Mutations in an antibody Fv against an Ig-like domain from Parachela

The starting design was an antibody Fv, a paired heavy and light variable domain, modelled against the strands and an adjoining loop of an Ig-like domain-containing protein from Parachela. All structures and effects described here came from computation, and none was measured in an experiment. Residues are numbered sequentially along each chain, not by an antibody numbering scheme.

Target sequence, possibly one domain of the full protein: MSAPKFESNLSPKKSEVIEMSGARFLAKVSGNPKPKIQWFKNDEPLVIVDARHSKLHIIEESDGTVGLNFVESAADDDATYKCVATNEHGKAESQCDLMVEAMPEAMKAQFK

Starting design: VH: EVQLQQSGAELVKPGASVKLSCTASGFTSPRSFIHWVKQRPEQGLEWIGRIQPSKGDTKYDPKFQGKATITADTSSNSAYLQLSSLTSEDTAVYYCSREEDHYGLEYWGQGTLVTVSA VL: DIQMTQSPSSLSASLGGKVTITCKASQDINDLLAWYQHKPGKGPRLLIHYADILQPGIPSRFSGSGSGRDYSFSISNLEPEDIATYYCLQEVGIWTFGGGTKLEIK

The heavy chain met an acidic target loop, with heavy Lys55 forming a salt bridge to target Asp43, and heavy Arg50 and Lys59 doing the same to target Glu44. Heavy Phe33 rested on that aspartate, and heavy His102 hydrogen-bonded to it while lying against target Phe40. Heavy Tyr103 leaned on target Lys91. Like charges met where heavy Arg31 approached target Lys82 and heavy Asp101 approached target Glu93. On the light chain, Asp31 and Asp52 paired with target Lys36, Tyr50 covered target Gln38 and Thr86, and Leu32 touched target Pro45.

The first trial made heavy Gln52Lys, in CDR-H2, and this variant was predicted to bind more strongly than the starting design. The glutamine had only grazed target Asp43, whereas the lysine formed a salt bridge with it, taking over from heavy Lys55. The new charge lay near target Lys82, but that residue also gained a salt bridge with heavy Asp101. Position 52 was plausibly a better place from which to reach the acidic loop. This variant became the working design.

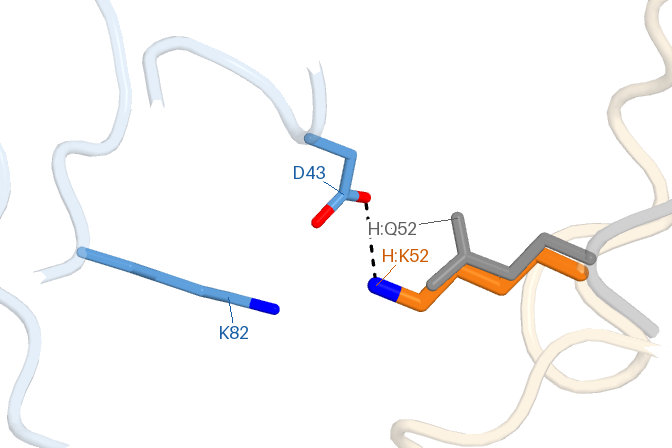
Heavy Gln52Lys is shown with target Asp43 and Lys82, with the old side chain gray, the new one orange and target residues blue, as in every close-up. Here and below, any dashes link polar atoms that lie close in one sampled model; the discussion ignores those that don't recur across predictions.

The second trial combined heavy Arg31Lys/light Asn30His, one in the first CDR of each chain, and the pair seemed to leave predicted affinity higher. Heavy Arg31 had by then formed a salt bridge with target Glu93, and the lysine kept it while also packing against the glutamate. Light Asn30 had made a backbone hydrogen bond with target Gln38, whereas the histidine lay against target Val47, and light Leu32 came away from target Gln38. This trial alone could not divide the credit. Both mutations were carried forward.

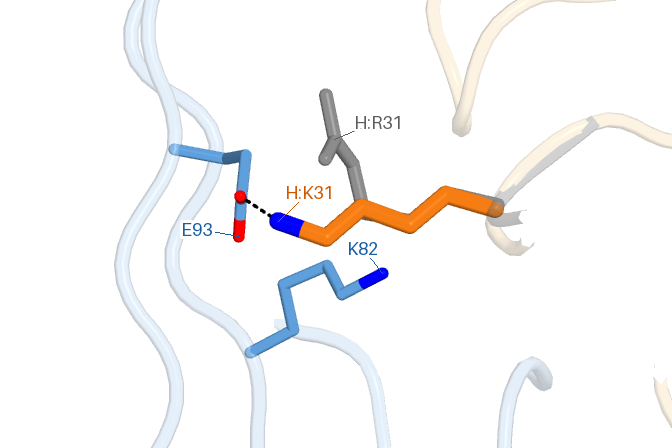
Heavy Arg31Lys is shown with target Lys82 and Glu93.

Heavy Asp101Pro/Tyr103Trp, both in CDR-H3, appeared highly detrimental to predicted binding. The aspartate had packed and paired with target Lys82, which the proline hardly reached. The tryptophan stayed on target Lys91 and added a backbone hydrogen bond there, but gave up the tyrosine's contact with target Val84. Heavy Glu106 also lost a salt bridge with target Lys91, and heavy Arg50 lost a hydrogen bond to the backbone of target Asp43. Proline restricts the backbone and has no polar side chain, so it may have unsettled the loop. Neither mutation was kept.

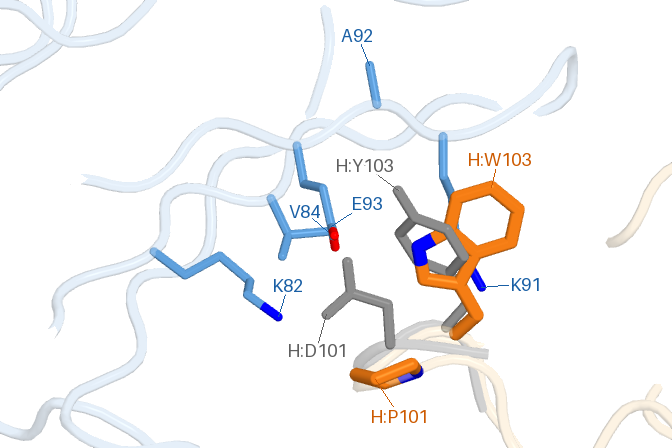
Heavy Asp101Pro/Tyr103Trp is shown with target Lys82, Val84, Lys91, Ala92 and Glu93.

Under light His30Asn, which restored the original residue, computed affinity held steady. The contact with target Val47 gave way to the earlier backbone hydrogen bond with target Gln38, and light Leu32 settled back against that glutamine. The two arrangements seemed about equally useful, which pointed to heavy Lys31 as the main source of the second trial's gain. The working design retained the histidine.

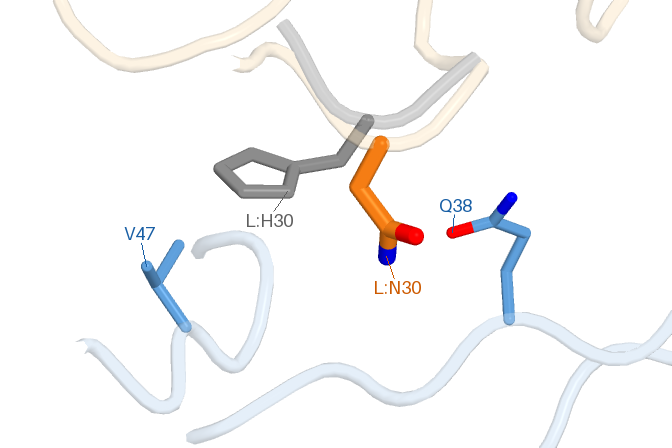
Light His30Asn is shown with target Gln38 and Val47.

The next trial changed CDR-H2 by heavy Lys59Trp, with no net effect on predicted binding. The lysine's salt bridge with target Glu44 was replaced by a hydrogen bond to the same residue and by packing on target Asp43. Heavy Arg50 lost its own salt bridge with the glutamate. Tryptophan offers a broad ring and a hydrogen-bond donor, which may have compensated for the missing charge pairs. Heavy Lys59 stayed.

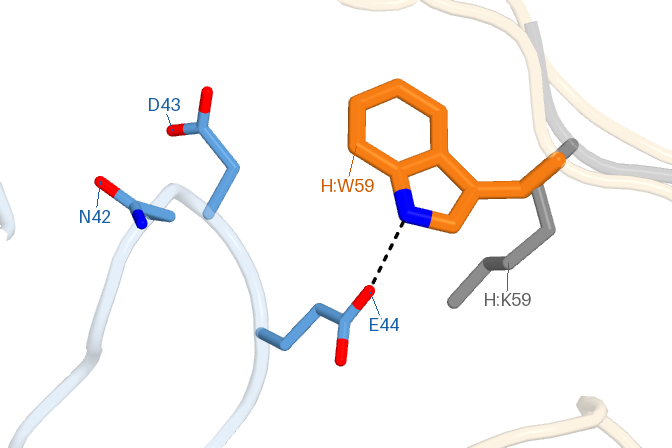
Heavy Lys59Trp is shown with target Asn42, Asp43 and Glu44.

For the heavy Lys31His/His102Trp variant, the predicted strength of binding shrank sharply. At position 31, the salt bridge and packing with target Glu93 were exchanged for a hydrogen bond to target Lys82. At position 102, the tryptophan still covered target Phe40 and Asp43 and now reached target Lys82, but the histidine's hydrogen bond to the aspartate was gone. Heavy Asp101 lost its hold on target Lys82, and heavy Tyr103 shifted from target Val84 to Thr86. The larger ring may have crowded its neighbours, though the missing charge at position 31 could also have been responsible. Both mutations were dropped.

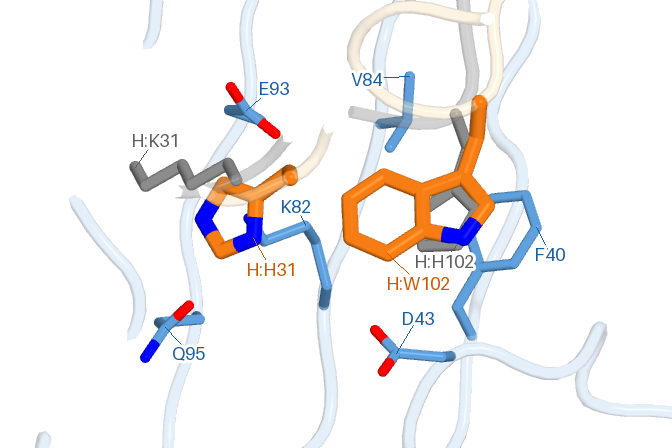
Heavy Lys31His/His102Trp is shown with target Phe40, Asp43, Lys82, Val84, Glu93 and Gln95.

With heavy Phe33Lys/Tyr103Thr, in CDR-H1 and CDR-H3, modelled binding was weaker than that of the working design. The lysine made a salt bridge with target Asp43 where the phenylalanine had packed, while the short threonine left target Val84 and scarcely reached Lys91. Heavy Arg50 again lost its hydrogen bond to the target backbone, and like charges met between heavy Lys31 and target Lys82 and between heavy Asp101 and target Asp43. The new charge pair apparently could not repay the loss of aromatic surface, although the two mutations were not tested separately. The working design was unchanged.

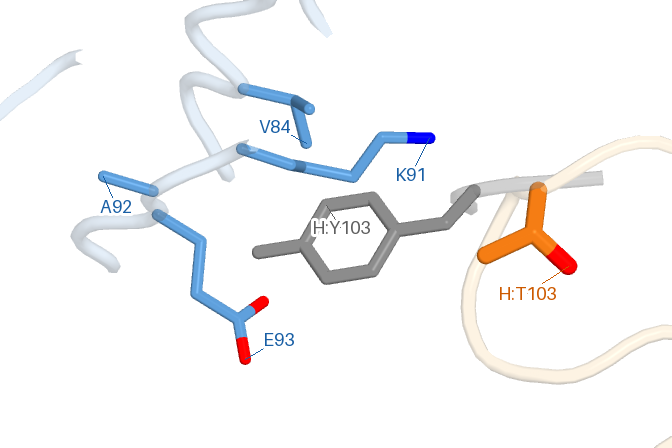
Heavy Tyr103Thr is shown with target Val84, Lys91, Ala92 and Glu93.

Heavy Lys52Arg seemed to leave predicted affinity lower. The arginine preserved the salt bridge with target Asp43 and avoided the like charge of target Lys82. However, it did not pack against the aspartate as the lysine now did, and heavy Arg50 lost its hydrogen bond to that residue's backbone. Since both glutamine and arginine fared worse than lysine, the position probably needed a positive charge on a slender side chain. The lysine was retained.

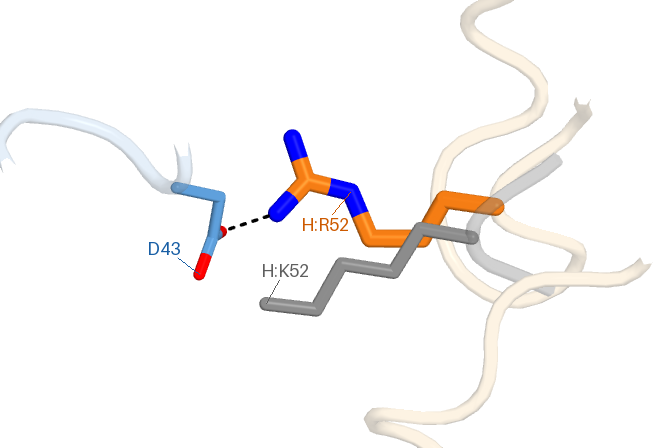
Heavy Lys52Arg is shown with target Asp43.

Heavy Tyr103Trp, this time alone, appeared inconsequential for predicted binding. The tryptophan lay on target Lys91 without the tyrosine's contact to target Val84, and heavy Lys31 stopped packing on target Glu93. Either ring could evidently rest along the hydrocarbon stem of the target lysine. The large loss in the third trial therefore more likely came from the proline, alone or in combination with the tryptophan. Heavy Tyr103 remained.

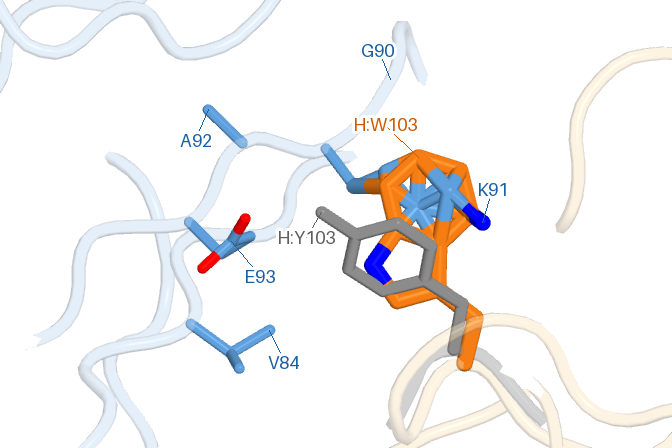
Heavy Tyr103Trp is shown with target Val84, Gly90, Lys91, Ala92 and Glu93.

Under heavy Asp101Asn, expected affinity stayed level. The salt bridge with target Lys82 became a hydrogen bond, and the neutral amide packed on target Glu93 without the aspartate's repulsion. Target Lys91 gained hydrogen bonds involving heavy Tyr103 and light Gln55. Between a target lysine and a target glutamate, a negative charge is both attracted and repelled, so removing it may have evened out. This also suggested that the proline's problem went beyond loss of charge. The aspartate stayed in the working design.

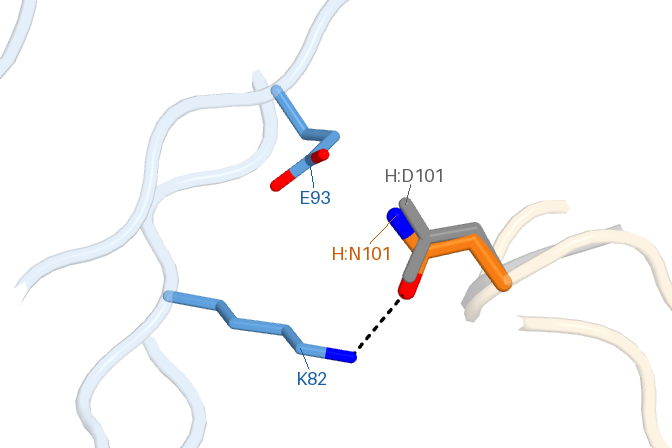
Heavy Asp101Asn is shown with target Lys82 and Glu93.

Heavy Arg50Tyr then altered CDR-H2, and predicted binding was impaired. The arginine had hydrogen-bonded to the backbone of target Asp43 and formed a salt bridge with target Glu44, while the tyrosine only brushed the glutamate. Heavy Asp101 also came near the like charge of target Asp43. Because the salt bridge had been lost without a net penalty under heavy Lys59Trp, the backbone hydrogen bond may have been the more valuable contact. The mutation was discarded.

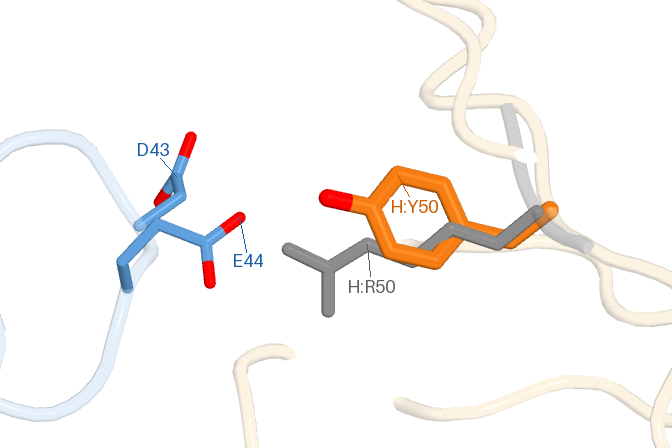
Heavy Arg50Tyr is shown with target Asp43 and Glu44.

For the light Leu32Ile variant, in CDR-L1, the computed strength of binding persisted. Both side chains packed on target Pro45, and the other contacts were unchanged. The exposed proline ring seemed to suit a medium-sized aliphatic partner wherever its branch fell. The leucine was kept.

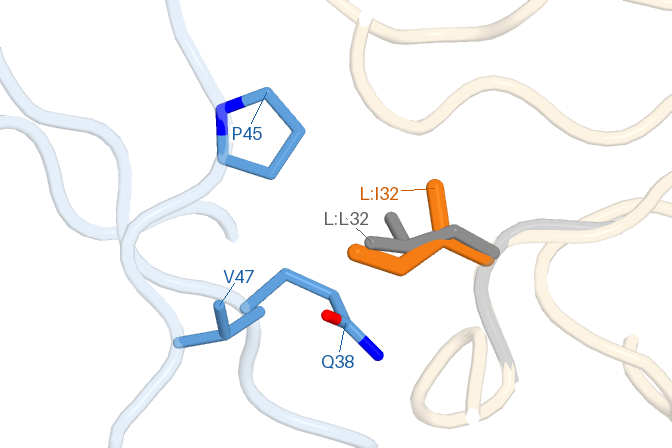
Light Leu32Ile is shown with target Gln38, Pro45 and Val47.

Modelled binding of the light Leu54Ala variant, in CDR-L2, was on par with that of the working design. Leucine and alanine alike made only glancing contact with target Glu88, so shortening the side chain probably removed little from the interface. This mutation was not carried forward.

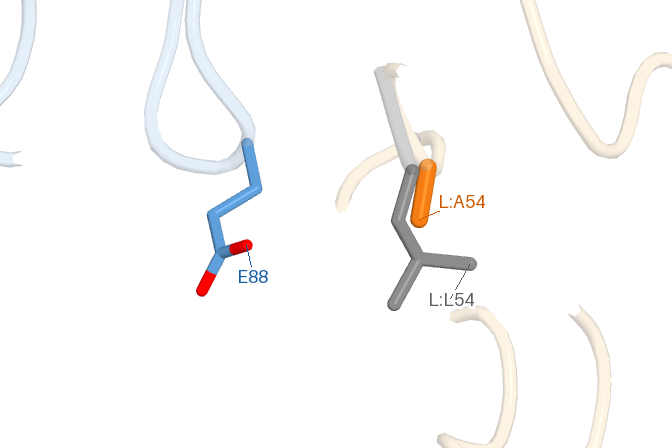
Light Leu54Ala is shown with target Glu88.

Light Tyr50His, in the same loop, seemed to leave predicted affinity far lower. The histidine kept the backbone hydrogen bond with target Lys36 and the packing on target Gln38, but fell short of target Thr86. Heavy Tyr103 moved onto that threonine and off target Val84, heavy His102 lost its hydrogen bond to target Asp43, and heavy Glu106 lost its salt bridge with target Lys91. The local change hardly explained so large a loss, and the tyrosine may have been helping to seat CDR-H3. It stayed in place.

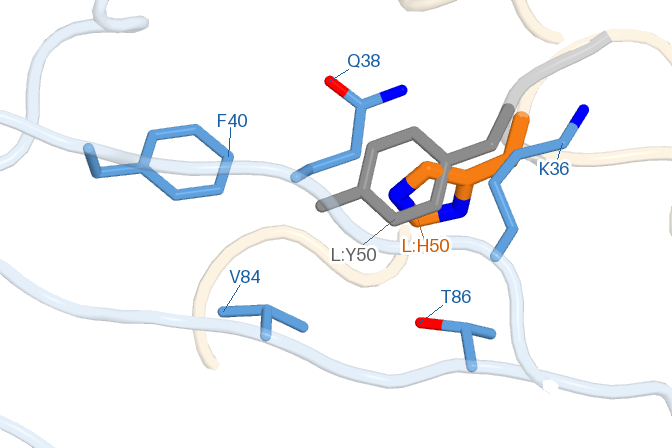
Light Tyr50His is shown with target Lys36, Gln38, Phe40, Val84 and Thr86.

Light Val92Leu, in CDR-L3, appeared beneficial to predicted binding. The valine had made no lasting contact with the target, whereas the longer leucine packed on target Pro45 and Val47. The extra reach probably buried more of this hydrophobic patch. Light Tyr50 lost its contact with target Thr86, suggesting that this contact alone did not explain the previous trial. The leucine was carried forward.

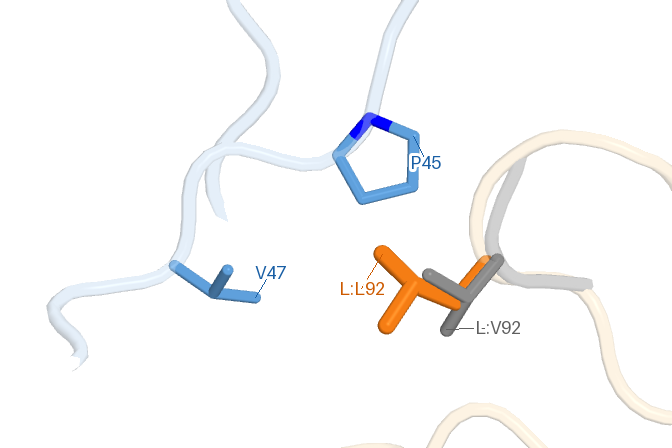
Light Val92Leu is shown with target Pro45 and Val47.

That variant was the best design overall, carrying heavy Arg31Lys/Gln52Lys and light Asn30His/Val92Leu. It was predicted to bind far better than the starting design, and its interface was modelled with confidence.

Final design: VH: EVQLQQSGAELVKPGASVKLSCTASGFTSPKSFIHWVKQRPEQGLEWIGRIKPSKGDTKYDPKFQGKATITADTSSNSAYLQLSSLTSEDTAVYYCSREEDHYGLEYWGQGTLVTVSA VL: DIQMTQSPSSLSASLGGKVTITCKASQDIHDLLAWYQHKPGKGPRLLIHYADILQPGIPSRFSGSGSGRDYSFSISNLEPEDIATYYCLQELGIWTFGGGTKLEIK

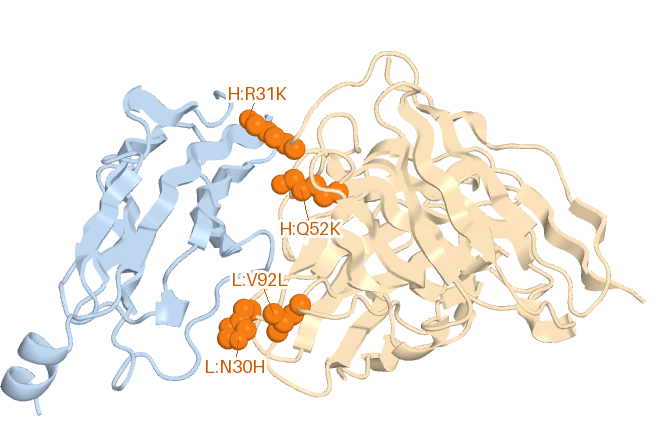
The whole final complex is shown with the target pale blue, the binder pale orange and the side chains that differ from the start as orange spheres.

The predictions favored a binder that met the target's acidic loop with well-fitted positive side chains: lysine at heavy 52 for target Asp43, and arginine at heavy 50 for that residue's backbone and for target Glu44. They also favored lysine at heavy 31 against target Glu93, and leucine at light 92 on target Pro45 and Val47, beside leucine or isoleucine at light 32. On the target's strands, they supported tyrosine at light 50 over Gln38, a large aromatic at heavy 103 along Lys91, and aspartate or asparagine at heavy 101 beside Lys82. Light Asp31 and Asp52 paired with target Lys36 in both the starting and final designs but were never varied, while heavy 59 and light 30 and 54 tolerated the substitutions tried.

The predictions argued against arginine at heavy 52, tyrosine at heavy 50, histidine at light 50 and, by inference, proline at heavy 101. Heavy Phe33 and His102 were replaced only in paired mutations that lowered predicted binding, so keeping them was the cautious reading. Across the trials, the computed gains came from modest changes that added reach or a better-placed charge without loosening the grip of heavy Arg50 and CDR-H3 on the target.